# Fitting a helical minibinder to a ferredoxin surface

The target was a 2Fe-2S ferredoxin-type domain-containing protein from Bdellovibrionota. The site poses a mixed chemical problem: a loop of mostly small residues lies near exposed hydrophobic side chains and several positive charges. A binder must cover the nonpolar surface without stranding polar groups away from water.

Target sequence: MPSVSISLNPDKPEEIQELEVELNQTIFDECEQKGIKLPHGCLAGSCGSCRIEVIEGSELLKPPSLIEQNTIDALKEEMIERYGEEFITGKEIRLSCRTRLINDGNVSFRPIK

Starting binder, 63 residues: PSPKEREEEEDFIDHSRKEIAYAREQGRSLELTAREIIELWKKLLGEEKMPERRKVLEEIVKQ

Folding the sequences together gives this model.
Amino acid sequence: MPSVSISLNPDKPEEIQELEVELNQTIFDECEQKGIKLPHGCLAGSCGSCRIEVIEGSELLKPPSLIEQNTIDALKEEMIERYGEEFITGKEIRLSCRTRLINDGNVSFRPIK
Amino acid sequence: PSPKEREEEEDFIDHSRKEIAYAREQGRSLELTAREIIELWKKLLGEEKMPERRKVLEEIVKQ
Repeated sequence: MPSVSISLNPDKPEEIQELEVELNQTIFDECEQKGIKLPHGCLAGSCGSCRIEVIEGSELLKPPSLIEQNTIDALKEEMIERYGEEFITGKEIRLSCRTRLINDGNVSFRPIK
Repeated sequence: PSPKEREEEEDFIDHSRKEIAYAREQGRSLELTAREIIELWKKLLGEEKMPERRKVLEEIVKQ
């Protein structure tokens, strides 16, 4: 029973949406199919609009591919320039449009503006 | 091809399809988008398989 726990409202971190997901599907597709709206743009993994912070369970996710990692690196540089290095310290950044849950368990995450 | 090489080519195809679909939706030049995809993947994986990748991308653009 793989699942995700989503914190959509940063002002109310205790408000968590739970969703059962199928393995080996992107988090974005599973959320959209089941009525959870996540930020998005190109869905290809180049634009970064689908970025999320993984809070817990990252070991259950397929590691980033070269294209995802390339975009993650660029996003981190942009966030450091705009908000300072402390903004990304300790955060695991992924792209929901490219990130797949590949092991049974729960992944907790939230979108990043 | 090795498992890693197979994954890389699947990743290229998936990324290319999505980028071209988005460009088409946004009314952007598909030819310019295709060139950008090629330069990106050349940077990521090198030039060895680029002739084959160009052919695949041309087919995606024709959809």

The binder's first helix faced target loop residues G41 to S46, K62, S65 and R98, while its second met the helical target residues L66, I67 and N70. All structures and outcomes here came from computation, and none was measured. Below, substitutions and unlabelled residues belong to the binder.

## 1. Y22V/L44F

Per the model, Y22V/L44F probably lowered affinity for the target. Y22 had rested against target G41 and C42, and L44 against target I67 and N70. The variant could not be placed reliably, leaving it unclear whether the shorter valine or bulkier phenylalanine was responsible.

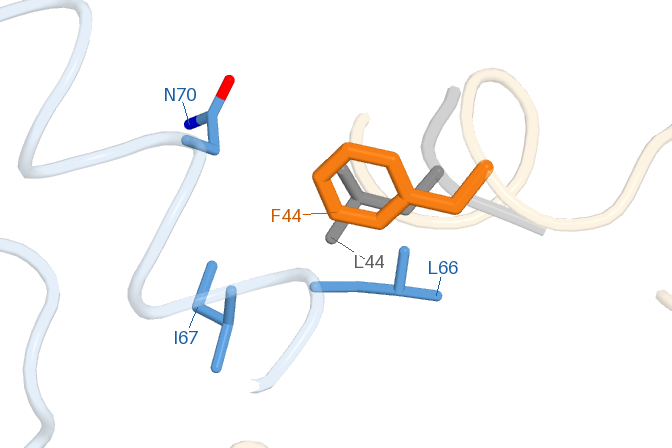
L44F near target L66, I67 and N70, with the old side chain gray, the new one orange and target residues blue. Each close-up shows one of several predicted models, with close polar atoms joined by dashes; the discussion ignores those that don't recur across predictions.

## 2. E7Y/E8R

Predicted affinity after E7Y/E8R: greatly reduced. E7 had formed a salt bridge with target K62, while E8 only grazed target L66. No dependable pose emerged, but replacing two acids and adding a positive charge plausibly suited this basic region poorly.

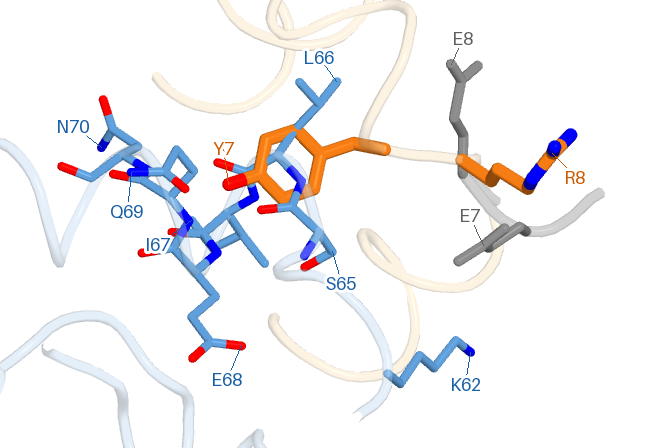
E7Y/E8R laid onto the earlier pose, near target K62, S65 and L66.

## 3. E9F/H15F

Following E9F/H15F, the modelled complex was more stable. Position 9 made no lasting target contact before or after. F15 retained histidine's packing on target A44 and I67 and lay against target S46 instead of hydrogen bonding to it, while L45 lost contact with target L66. A nonpolar ring may suit this patch, although the substitutions were not separated. This design became the current lead.

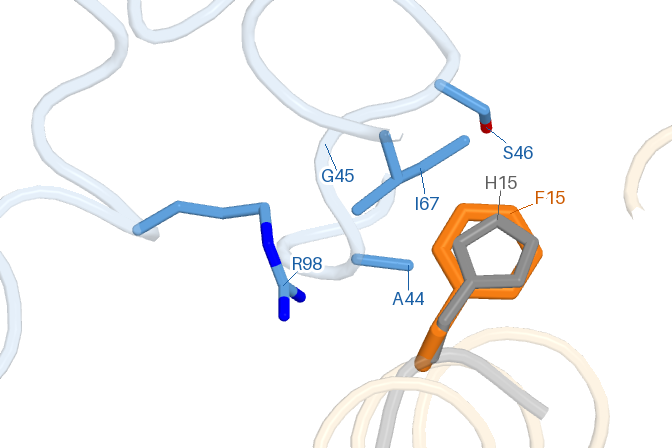
H15F near target A44, S46, I67 and R98.

## 4. E19T/L44Q

Per the model, E19T/L44Q probably lowered affinity sharply. E19 had touched target A44 and hydrogen bonded to target S46. The new pose was uncertain; threonine may have reached too little of the loop, or glutamine may have been too polar to replace leucine against target I67.

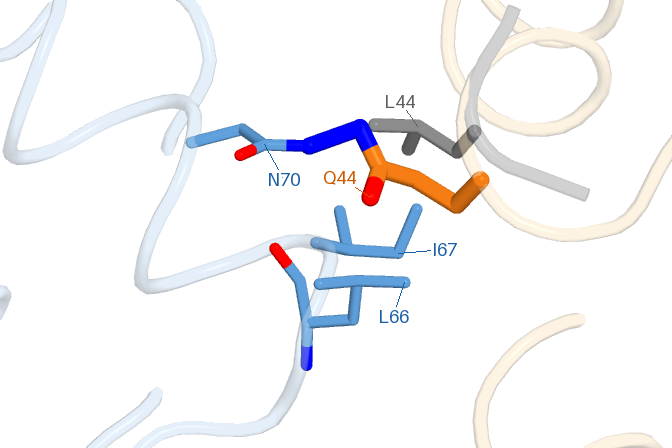
L44Q near target L66, I67 and N70.

## 5. F15Y/W41F

Predicted affinity after F15Y/W41F: much reduced. Both original rings had packed against target I67. One gained a hydroxyl, while the other shrank and lost its hydrogen-bond donor. Without a trustworthy pose, contacts could not explain the loss.

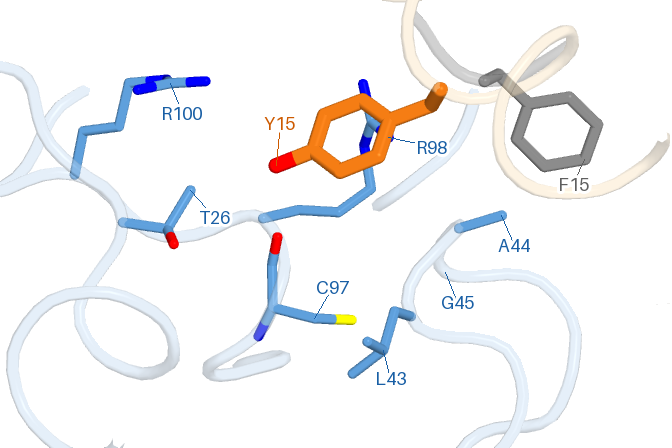
F15Y laid onto the earlier pose, near target L43, A44 and R98.

## 6. L40W

Following L40W, the modelled complex was far less stable. L40 had been one of several side chains surrounding target I67. The variant had no convincing placement, and a reasonable inference is that tryptophan was too large for this shared space.

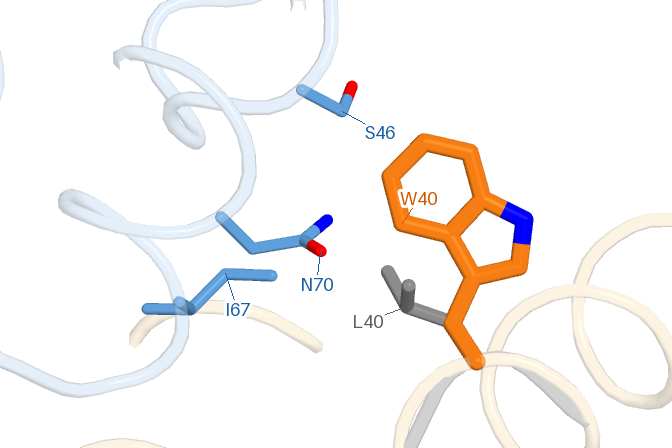
L40W laid onto the earlier pose, near target S46, I67 and N70.

## 7. D14L/Y22W

Per the model, D14L/Y22W probably weakened binding severely. Leucine could not reproduce the salt bridge from D14 to target R98, and tryptophan enlarged the ring that had covered target G41 and C42. Either could have mattered, and the pose was unresolved.

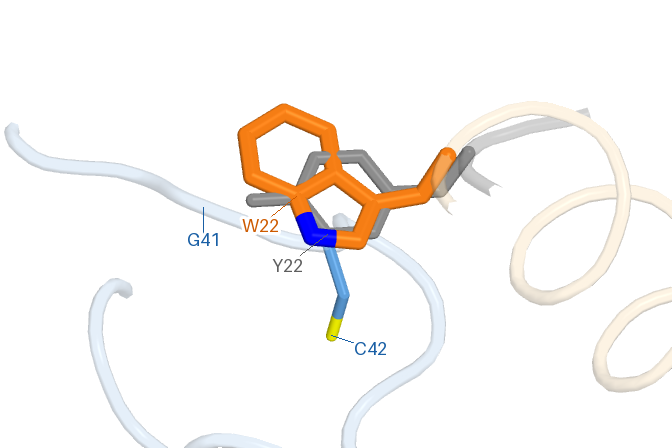
Y22W near target G41 and C42.

## 8. S2N/E25K

Predicted affinity after S2N/E25K: essentially unchanged. Neither position, one in a loop and one in the first helix, touched the target consistently before or after. That probably explains why even a charge reversal passed unnoticed. The current lead was kept.

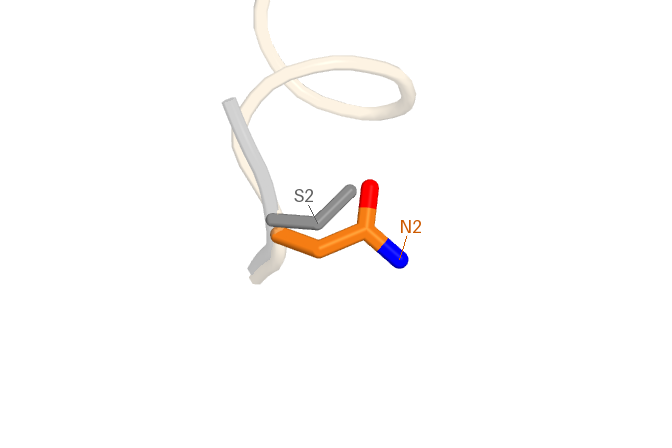
S2N, with no target residue close enough to draw.

## 9. D11E/F15Y

Following D11E/F15Y, the modelled complex was about equally stable. E11 preserved the hydrogen bond to target S65 and salt bridge to target R98, and its longer chain added packing on target S65 and I67. Y15 kept phenylalanine's contacts. This made W41F the likelier cause of the loss in design 5, though D11E might have compensated for tyrosine here. Neither substitution was retained.

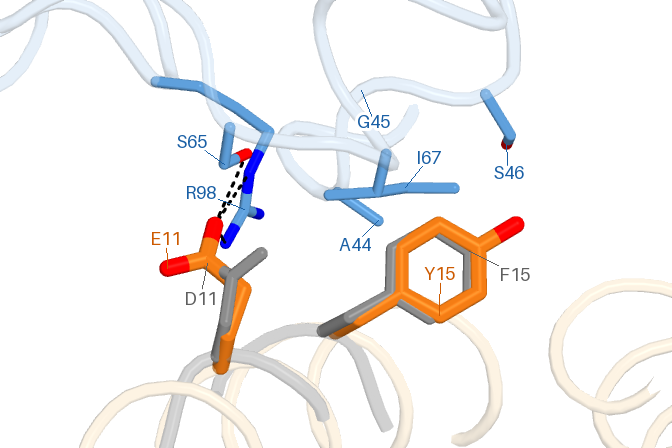
D11E/F15Y near target A44, S46, S65, I67 and R98.

## 10. K18E/Y22D

Per the model, K18E/Y22D probably lowered affinity. K18 had packed on target L43 and A44 despite the nearby positive charge of target R98. The binder now adopted a different pose: E18 paired with target K62 and R100, while D22 paired with target R100 but approached the like charge of target D29. The new salt bridges apparently did not repay the loop packing lost at both positions.

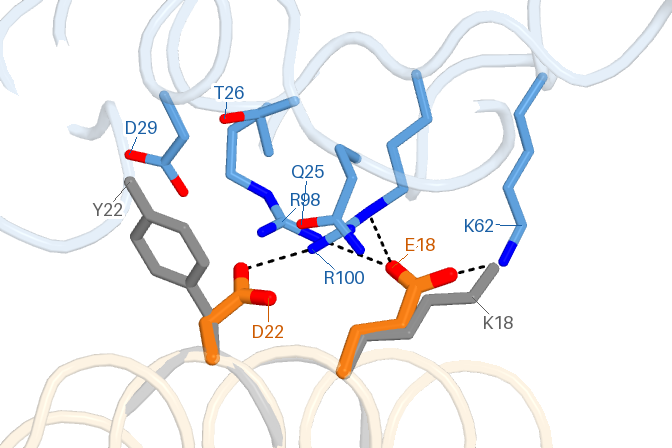
K18E/Y22D with the old binder laid onto the new pose, near target D29, K62, R98 and R100.

## 11. E19L

Predicted affinity after E19L: improved. Leucine kept the contact with target A44 and gave up the hydrogen bond to target S46. Partly burying a carboxylate costs hydration, so a medium-sized nonpolar side chain may have been worth more than that bond. This design became the current lead.

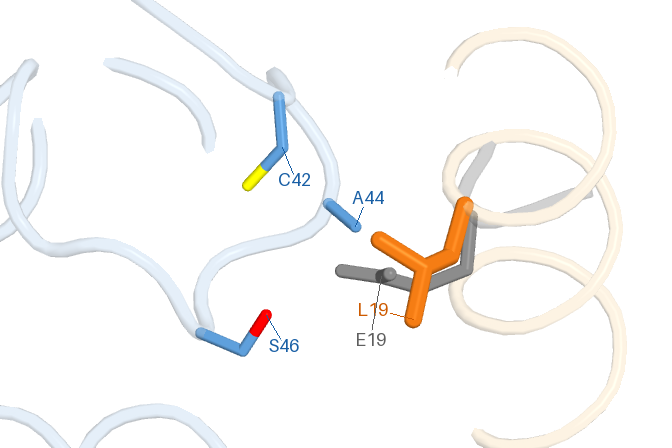
E19L near target C42, A44 and S46.

## 12. E8W/F15W

Following E8W/F15W, the modelled complex was much less stable. W8 and L44 gained packing on target L66, and W15 hydrogen bonded to target S46 while still touching target A44 and I67. However, K18 lost target L43 and W41 lost target I67, suggesting that the added bulk disturbed the fit.

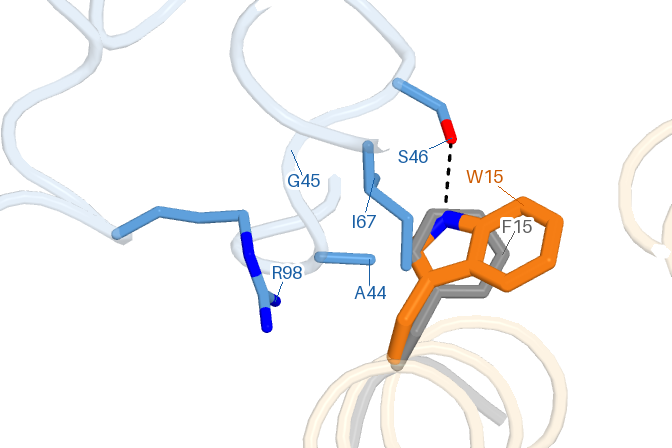
F15W near target A44, S46, I67 and R98.

## 13. E7T/L19F

Per the model, E7T/L19F probably reduced affinity. F19 reached target C42 as well as A44, but T7 lost the salt bridge to target K62, and D11 lost its hydrogen bond to target S65. The polar losses may have outweighed the extra packing, or the ring itself may have fitted poorly.

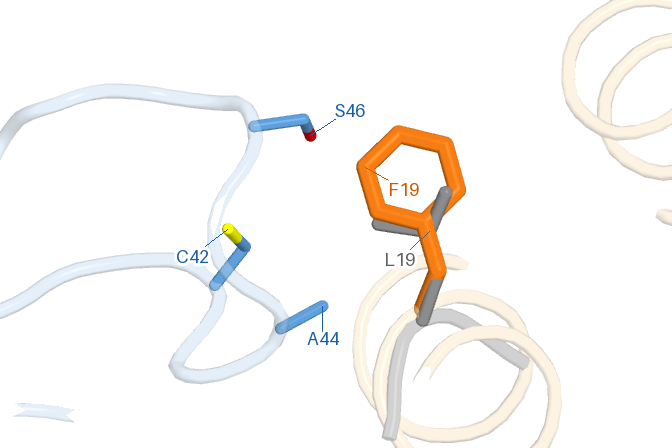
L19F near target C42, A44 and S46.

## 14. E8W

Predicted affinity after E8W alone: reduced. W8 and L44 again packed on target L66, and binder K43 gained a hydrogen bond to target N70. Meanwhile L40 and W41 lost target I67, and K18 lost target L43. Covering target L66 this way seemed a poor trade. The steeper fall in design 12 suggested that F15W had added its own penalty.

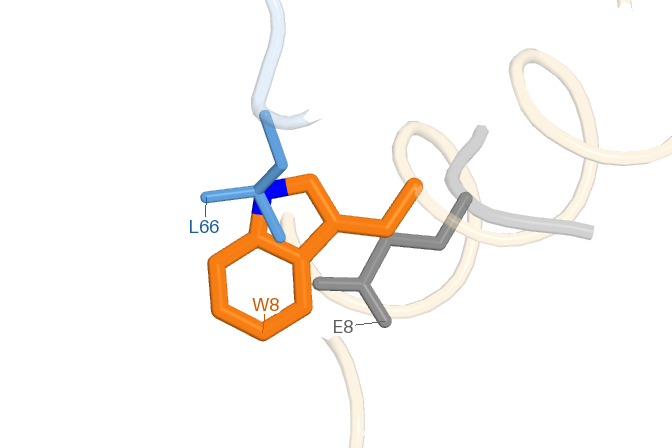
E8W near target L66.

## 15. E8P/Y22E

Following E8P/Y22E, the modelled complex was far less stable, with no reliable pose. Proline, which lacks a backbone NH, may have disrupted the first helix, while glutamate removed the ring from target G41 and C42. Their effects could not be separated.

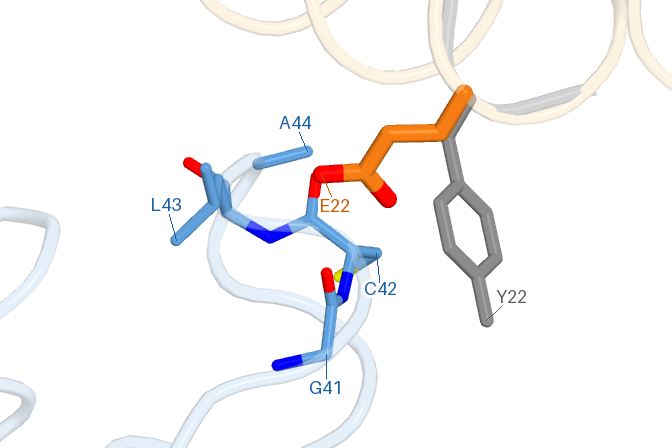
Y22E laid onto the earlier pose, near target G41, C42, L43 and A44.

## 16. F15A

Per the model, F15A probably lowered affinity greatly. Alanine still touched target A44 but no longer reached target S46 or I67. This lone substitution suggested that the ring filled an important space between the target's loop and helix.

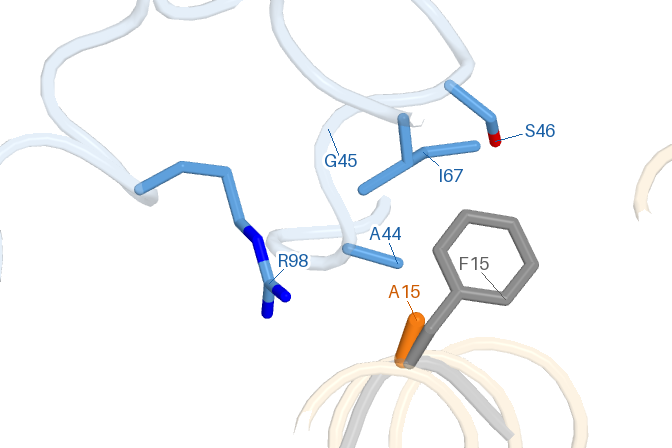
F15A near target A44, S46 and I67.

## 17. L32E/W41Y

Predicted affinity after L32E/W41Y: improved. Position 32 had no persistent target contact in either form, and Y41 stayed against target I67. E8 and L45 gained packing on target L66, although K18 lost target L43 and approached the like charge of target R100. The smaller ring may have let the helices settle differently, but an indirect effect of L32E was also possible. Both substitutions were retained.

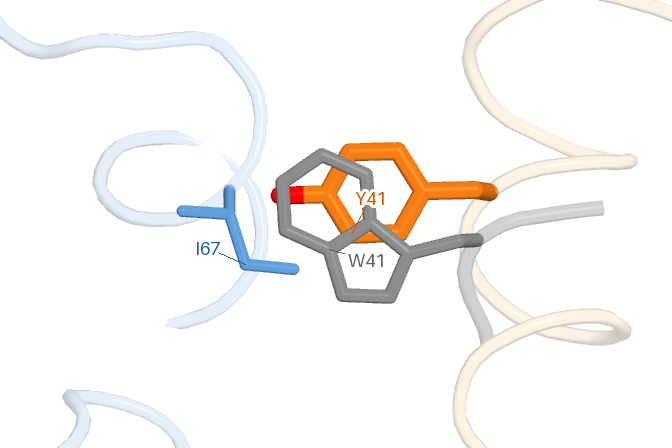
W41Y near target I67.

## What this target wants

Design 17 was the best overall, carrying E9F/H15F/E19L/L32E/W41Y. Its modelled interface was confident, and its predicted binding was far better than that of the start.

Final binder: PSPKEREEFEDFIDFSRKLIAYAREQGRSLEETAREIIELYKKLLGEEKMPERRKVLEEIVKQ

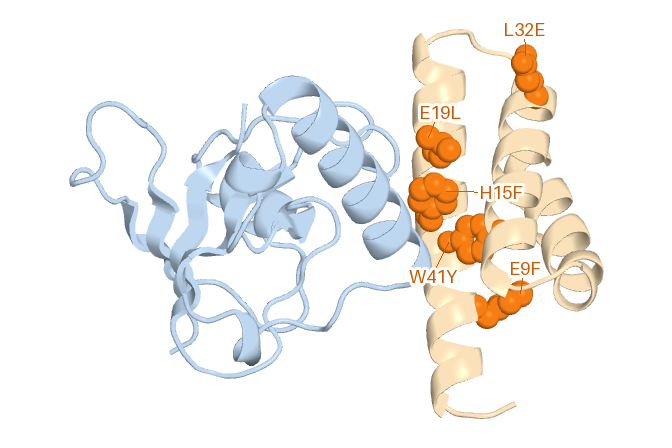
The final complex, with the target pale blue, the binder pale orange and side chains that differ from the start as orange spheres.

The predictions favored a closely fitted nonpolar core. Phenylalanine at 15 spanned target A44, S46 and I67, with tyrosine tolerated alongside D11E. Leucine suited position 19 against target A44. On the second helix, L40, Y41 and L44 surrounded target I67, while L44 and L45 covered target L66. Y22 lay over target G41 and C42, and every replacement fared worse, though always with a second substitution.

Around this core, the predictions favored keeping acids at 7, facing target K62, and at 11 and 14, facing target R98, though none was tested alone. They argued against alanine at 15, tryptophan at 8, 40 and probably 15, and new salt bridges gained at the expense of loop packing.